# Designing a minibinder against YlqD

On YlqD, a protein from Brevibacillus, our binder covers a surface where helices lie beside strands and a short loop. Greasy and aromatic side chains share this patch with glutamines and a few charges.

The target sequence: MLTIYRSVQVKIIMTEAARAVLVDQYQRQIQQQKDEWQRWQFQAKKILADAKKKSAERYSLAQEKIAREERQRQEKLENLQYQLLQAEKLPIGSELDYQTVQSPVNIQVGDVWDEIMAGTEILIKDGRVHEIRQRT

The starting minibinder, 81 residues long: SPSLVLMLRAAIVNQLLAQSEGNPAEDVAAEIRRQQEGSGVDVDAFVIPDPDDPDFVIIRVDLRRGDDVITVTKEWPKDNQ

Co-folded model of the target and the binder:
Amino acid sequence: MLTIYRSVQVKIIMTEAARAVLVDQYQRQIQQQKDEWQRWQFQAKKILADAKKKSAERYSLAQEKIAREERQRQEKLENLQYQLLQAEKLPIGSELDYQTVQSPVNIQVGDVWDEIMAGTEILIKDGRVHEIRQRT
Amino acid sequence: SPSLVLMLRAAIVNQLLAQSEGNPAEDVAAEIRRQQEGSGVDVDAFVIPDPDDPDFVIIRVDLRRGDDVITVTKEWPKDNQ
């Protein structure tokens, strides 16, 4: 009798509770980005005003830096909004691949190799092992 | 909880990896970084050689939130585009 290790796929079942956690997390990050963007816009107006007092060249350079920062912030916000929409569309009961773990198994002469190494799946629902599934 | 959020984000990364089969590994890593930007989870995605198979690379994604870390890896055929 010999102990070997086999891979086991761990999946998460999407529930209303899990989706609500994910949606809430994205909503909080969206609000944080909006708040940060408002603060940055105030700073950008000050930077432009100061650069304009110095020279036309400094003003132009400041405008370019501000435009790049504005695009980056808009892209972050749009990406979060897209991810929120995707989270809201996740079907309840869908199975999401989470992780692969290693499980010990004892083998002996005469065992059927393909049955030992057949895929085993662990389904987690709301933080609990819901099902241990054997694939054939 | 922070653990559930991180687990769900890791699962979303696995879905993106599956949907990106056939794309160059570096493009997939960059897309993962882009999609997770600003998400409140620290994401580091990169491509490393597969030490066990010279025809493959590994896409590695480290997801961090506070003290919690989840690593997702996927073996990927070398880019030959």
């Amino acid at each position: 009798m010999l102990t070997i290790y086999r891979s086991v796929q761990v999946k998460i079942i999407m529930t209303e509770a899990a989706r609500a956690v994910l949606v809430d997390q994205y909503q909080r990050q969206i609000q944080q980005q909006k708040d940060e963007w408002q603060r940055w816009q105030f700073q950008a107006k000050k930077i432009l005003a100061d650069a304009k007092k110095k020279s036309a060249e400094r003003y132009s350079l400041a405008q370019e830096k501000i435009a790049r920062e504005e695009r980056q912030r808009q892209e972050k916000l749009e990406n979060l909004q897209y991810q929120l929409l995707q989270a809201e569309k996740l079907p309840i009961g869908s199975e999401l691949d989470y992780q692969t773990v290693q499980s010990p198994v004892n083998i002996q002469v005469g065992d059927v190799w393909d049955e030992i190494m057949a895929g085993t799946e662990i389904l987690i629902k709301d933080g609990r092992v819901h099902e241990i599934r054997q694939r054939t | 909880s922070p653990s559930l959020v991180l687990m769900l984000r890791a699962a979303i990364v696995n879905q993106l990896l599956a949907q990106s089969e056939g794309n160059p590994a570096e493009d997939v890593a960059a897309e993962i970084r882009r999609q997770q930007e600003g998400s409140g989870v620290d994401v580091d995605a990169f491509v490393i050689p597969d030490p066990d198979d010279p025809d493959f690379v590994i896409i590695r994604v480290d997801l961090r939130r506070g003290d919690d870390v989840i690593t997702v890896t996927k073996e990927w055929p070398k880019d030959n585009q």

Nothing here is measured in a lab: structures and binding effects alike are computational predictions. Each variant is built from, and compared with, the best design so far, called the current lead.

## 1. L8R and A11W

Problem: What do arginine and tryptophan do in the binder's first helix, as L8R and A11W?

Solution: By the model, this variant is much less likely to bind. In the starting design, L8 rests against target A18 and L22, and A11 against target L96. The variant has no reliable placement. Burying a charge among greasy residues may be costly, but the two replacements are not separated here.

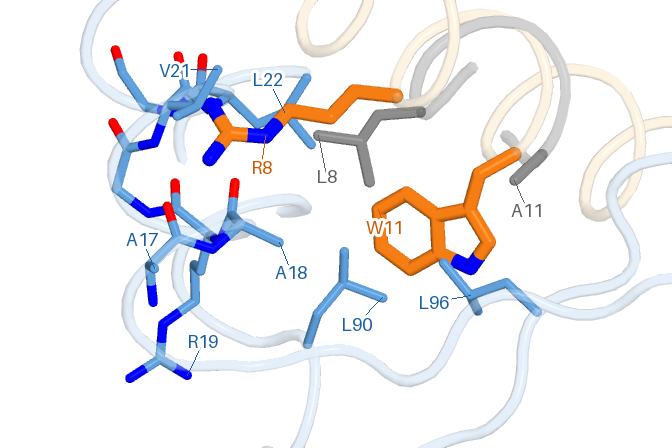
L8R and A11W laid onto the earlier pose, with old side chains gray, new ones orange and target residues, including A18, L22 and L96, blue. Dashes in these pictures mark polar contacts in a single prediction; some don't hold up in repeat predictions, and the text doesn't count them.

## 2. Q35F and E37F

Problem: How do Q35F, in the second helix, and E37F, in the following loop, fare?

Solution: Predicted binding becomes less likely. Binder Q35 has a backbone hydrogen bond with target Q83, and E37 a salt bridge with target K76. Phenylalanine cannot form that bridge, which may matter, though the model settles on no clear pose.

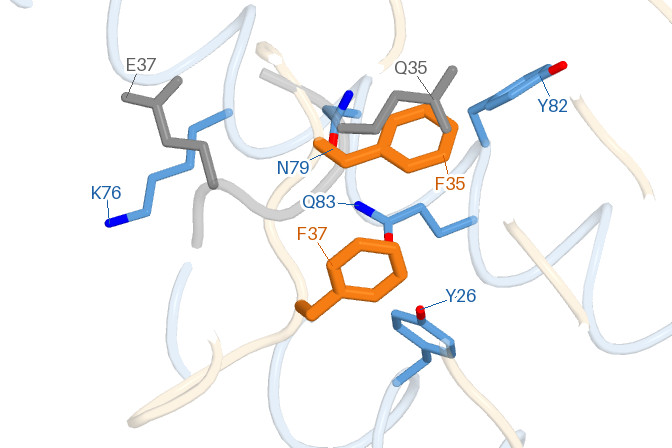
Q35F and E37F with target K76, N79 and Q83.

## 3. L8D and R9Y

Problem: What follows from the neighboring first-helix replacements L8D and R9Y?

Solution: The model finds binding far less likely. The pair removes L8's greasy contacts and the arginine that hydrogen-bonds to target Y26, and no dependable pose emerges. A charge at position 8 is again a suspect, since aspartate strongly prefers water.

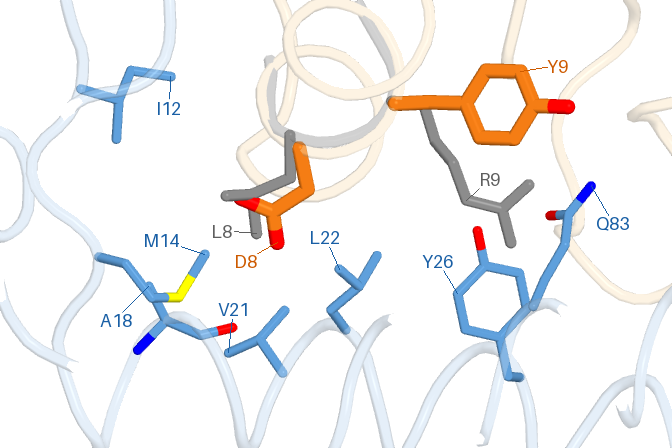
L8D and R9Y laid onto the earlier pose, near target A18, L22 and Y26.

## 4. A10Y and A11Y

Problem: What if two first-helix alanines grow, through A10Y and A11Y?

Solution: This variant is less likely to bind, the model says. The alanines lie against target Y98 and L96, respectively. Two adjacent rings may crowd that spot, but with the placement uncertain, neither can be singled out.

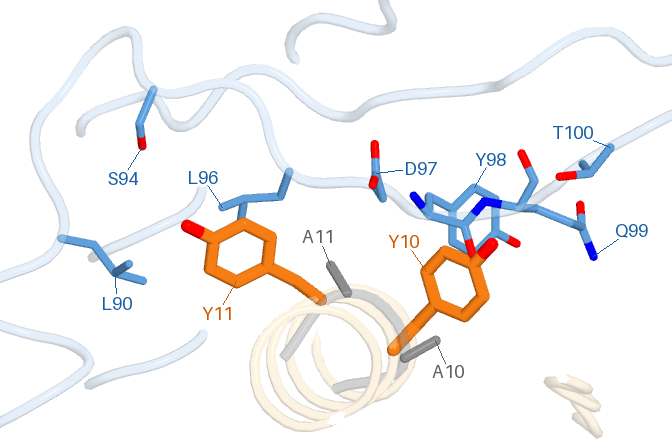
A10Y and A11Y laid onto the earlier pose, near target L96 and Y98.

## 5. V5I and A11W

Problem: How does the first helix take V5I together with A11W?

Solution: Binding becomes much more likely by the model, and this variant is now the current lead. Where A11 touches only target L96, W11 reaches L22 too and hydrogen-bonds to the backbone of D97. The pose shifts: position 5 moves from target Q25 to V21, and binder R9 trades target Y26 for Q25.

Tryptophan's broad ring and NH group plausibly suit a greasy patch edged by backbone, although V5I may share the credit. The result also points toward L8R as the trouble in the first variant.

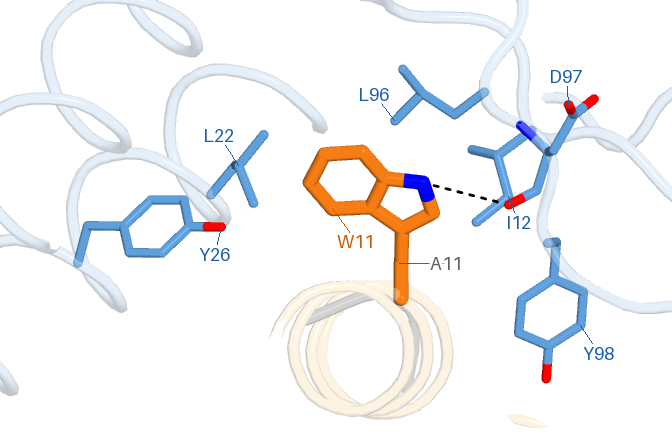
A11W with target L22, L96 and D97, the old binder laid onto the new pose.

## 6. L4N and L8V

Problem: What happens when two first-helix leucines change, as L4N and L8V?

Solution: The prediction moves toward less likely binding. L4 covers target A17, A18 and V21, whereas N4 lies against D126. V8 keeps target A18 and V21 but no longer reaches target I12. Both replacements shed nonpolar surface, a probable cost.

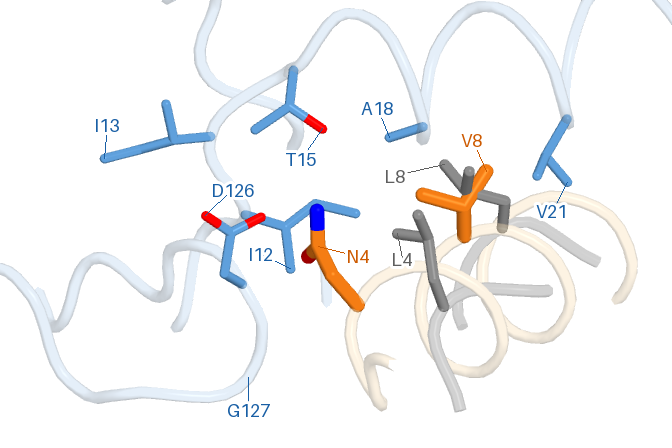
L4N and L8V with target I12, A18, V21 and D126.

## 7. M7L and Q36M

Problem: What comes of M7L in the first helix and Q36M in the second?

Solution: The model rates this variant more likely to bind, so it becomes the current lead. L7 keeps methionine's partners, target I12, Y98 and I124. M36 only grazes target Q25 and Q29, where Q36 has no lasting contact. Nearby, binder L8 gains target L22 and W11 gains target I12. Leucine may seat the helix more snugly, but its effect is not isolated.

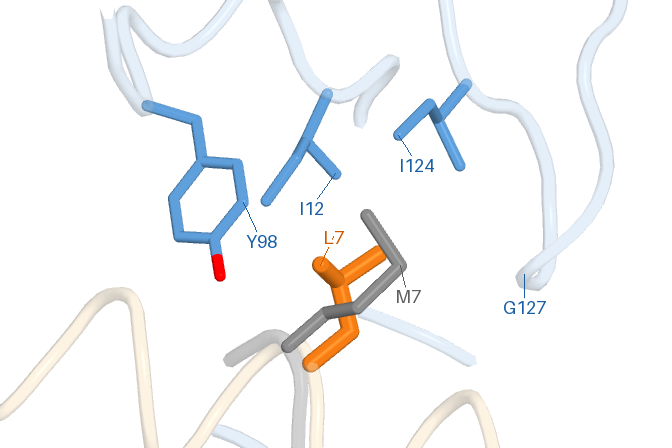
M7L with target I12, Y98 and I124.

## 8. L4Y and Q35H

Problem: How do the first helix's L4Y and the second helix's Q35H work together?

Solution: They leave the design much less likely to bind in the model. Y4 gives up target A17 and V21, lying against A18, D126 and G127 instead. H35 turns glancing contacts into backbone hydrogen bonds with target Q25 and Q29. Losing cover over V21 may contribute, but the contacts hardly explain so large a drop.

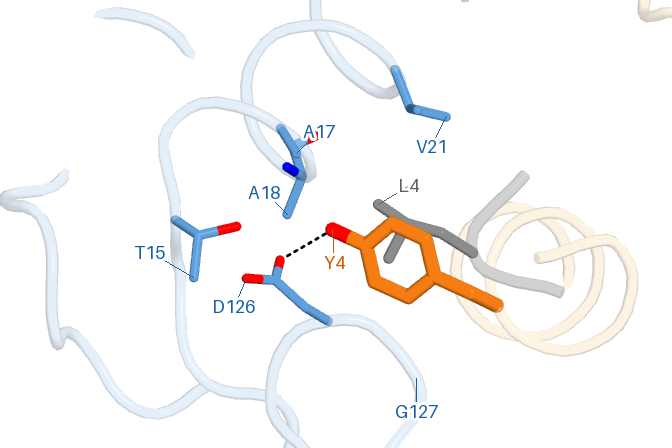
L4Y with target A17, V21, D126 and G127.

## 9. L7R and W11A

Problem: What is the effect of L7R with W11A, one helical turn apart?

Solution: Modelled binding is far less likely, and the pose is unresolved. Arginine brings charge to a position facing target I12, Y98 and I124, while alanine removes the ring spanning target I12, L22, L96 and Y98. Either could be responsible.

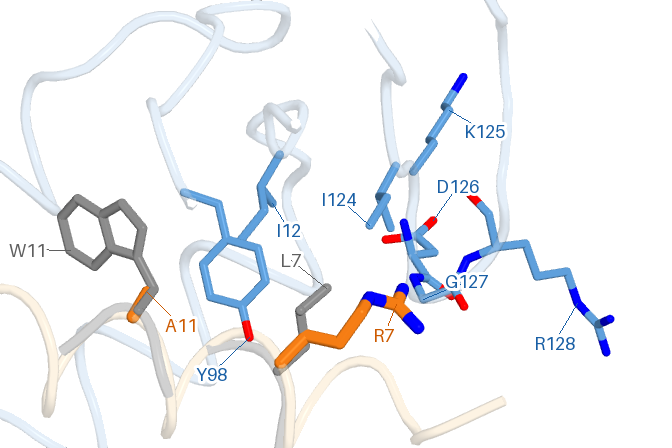
L7R and W11A laid onto the earlier pose, near target I12, Y98 and I124.

## 10. Q35A

Problem: Does Q35A alone, in the second helix, make a difference?

Solution: The variant is about as likely to bind, by the model, and the current lead stays. Q35 merely brushes the target. A35 touches target Q29 and makes a backbone hydrogen bond with Q25, suggesting the glutamine side chain is dispensable.

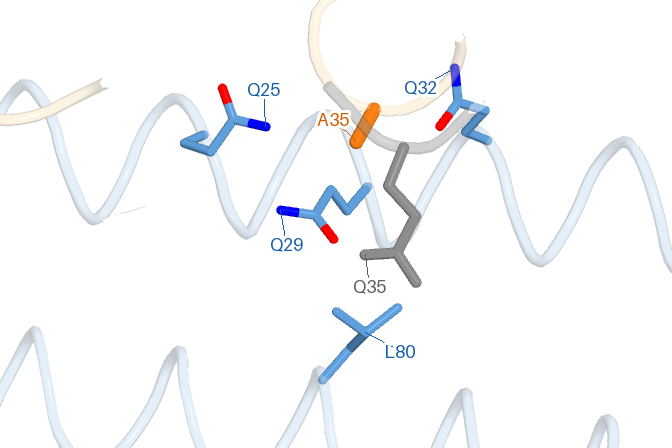
Q35A with target Q25, Q29, Q32 and L80.

## 11. I12Y and S39W

Problem: What about I12Y in the binder's first helix, with S39W in the loop after its second?

Solution: The model considers binding less likely. Binder I12 sits against target L22, Q25 and Y26, while Y12 drops L22 for Q29. W39 lies against target R28 and Q29 but loses serine's hydrogen bond to R28. The added bulk apparently fails to repay what is lost.

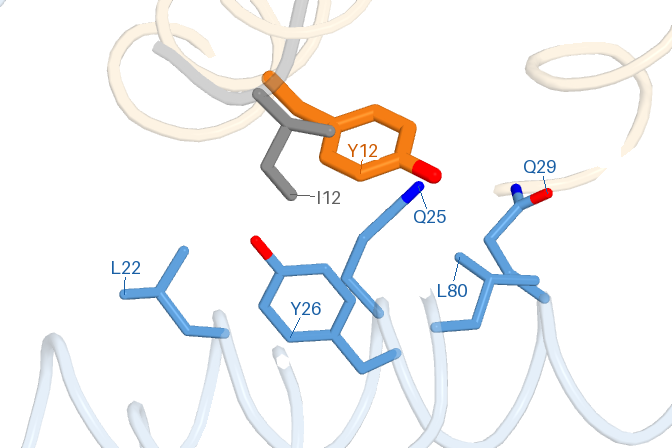
Binder I12Y with target L22, Q25, Y26 and Q29.

## 12. I12K and M36Q

Problem: How does the binder respond to I12K in its first helix and M36Q in its second?

Solution: It is predicted to be much less likely to bind, with no trustworthy pose. M36Q restores a glutamine that an earlier lead tolerates. Suspicion therefore falls mainly on lysine, which puts a charge where isoleucine meets target L22.

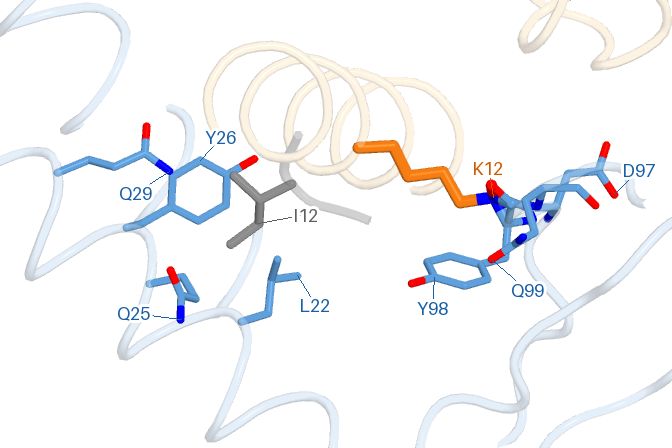
Binder I12K with target L22, Q25 and Y26.

## 13. R34Y and E37K

Problem: What do R34Y and E37K do around the end of the second helix?

Solution: The modelled likelihood of binding is essentially unchanged, and neither is kept. Y34 retains a backbone hydrogen bond with target Q32. It loses arginine's salt bridge to target E36, but also its unfavorable closeness to K76, so these may cancel. K37 only skims target Q32, where E37 by now has no steady partner.

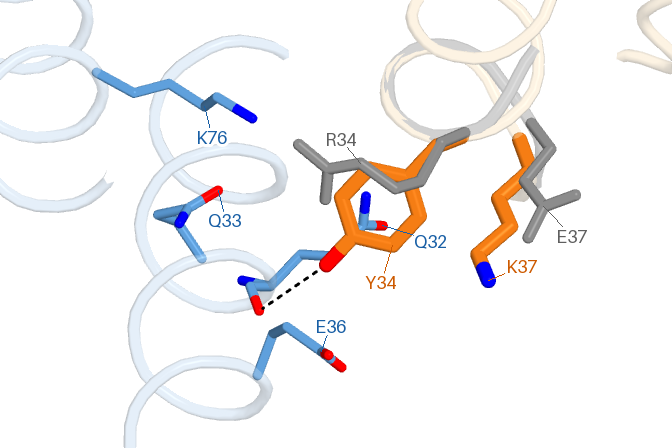
R34Y and E37K with target Q32, E36 and K76.

## 14. W11V

Problem: What does W11V do by itself in the first helix?

Solution: Binding is much less likely according to the model, which cannot place the variant reliably. Valine is greasy but probably too short to span W11's four packing partners, and its side chain cannot hydrogen-bond to the target's D97 backbone. This single replacement shows how heavily the current lead depends on tryptophan.

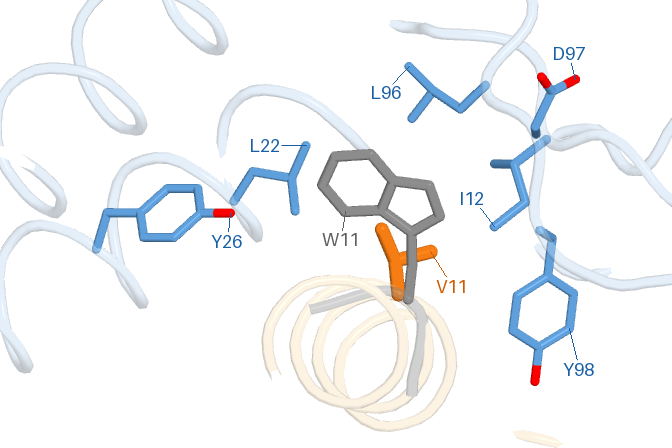
W11V laid onto the earlier pose, near target I12, L22, L96, D97 and Y98.

## 15. R9I

Problem: How does R9I, also in the first helix, fare alone?

Solution: This variant is more likely to bind by the model and takes over as current lead. I9 still rests on target Q25, though without arginine's hydrogen bond. Removing a positive charge near target R28 plausibly outweighs that loss. Binder Q35 and E37 also gain backbone hydrogen bonds with R28.

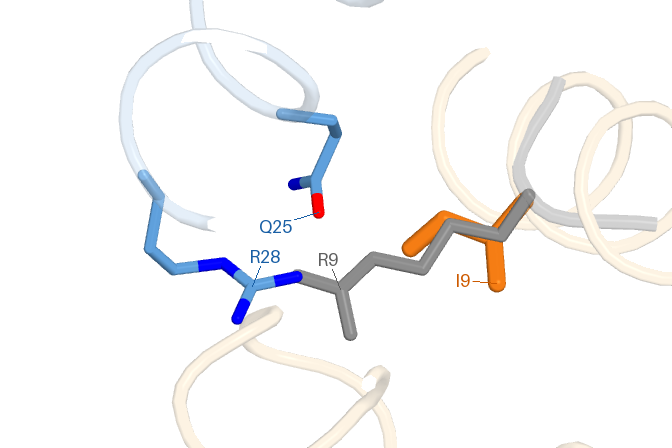
R9I with target Q25 and R28.

## 16. L7F

Problem: What changes with L7F in the first helix?

Solution: The model makes this variant less likely to bind. F7 meets the same target residues as leucine: I12, Y98 and I124. The contacts offer little explanation, though a rigid ring may fit here less comfortably than leucine or methionine.

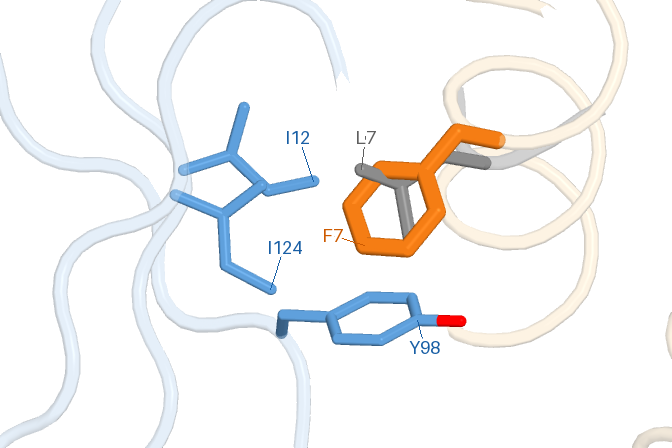
L7F with target I12, Y98 and I124.

## What this target wants

The best design is variant 15, carrying V5I, M7L, R9I, A11W and Q36M. The model places it confidently and finds it much more likely to bind than the start.

Its sequence: SPSLILLLIAWIVNQLLAQSEGNPAEDVAAEIRRQMEGSGVDVDAFVIPDPDDPDFVIIRVDLRRGDDVITVTKEWPKDNQ

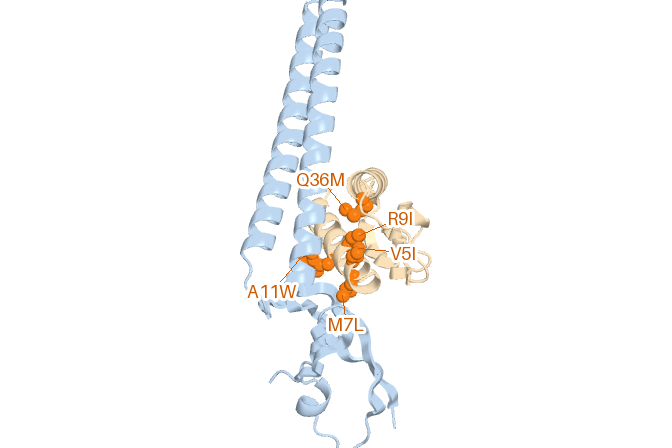
The final complex, with the target pale blue, the binder pale orange and side chains that differ from the start as orange spheres.

The predictions favor a nonpolar face on the binder's first helix. Its centerpiece is tryptophan at position 11, covering target I12, L22, L96 and Y98 and hydrogen-bonding to the D97 backbone. Leucine beats phenylalanine at position 7, and isoleucine beats arginine at 9, near target R28.

Paired replacements give weaker evidence for keeping leucine at binder position 4, against target A17 and A18, leucine at 8, against A18, V21 and L22, alanine at 10, beside Y98, and isoleucine at 12, against L22 and Y26. The second helix and its loop add mostly polar contacts and tolerate some changes at 34, 35 and 37.

The predictions argue against shrinking W11, placing charges at 7, 8 or 12, and adding aromatic rings at the other first-helix positions tried.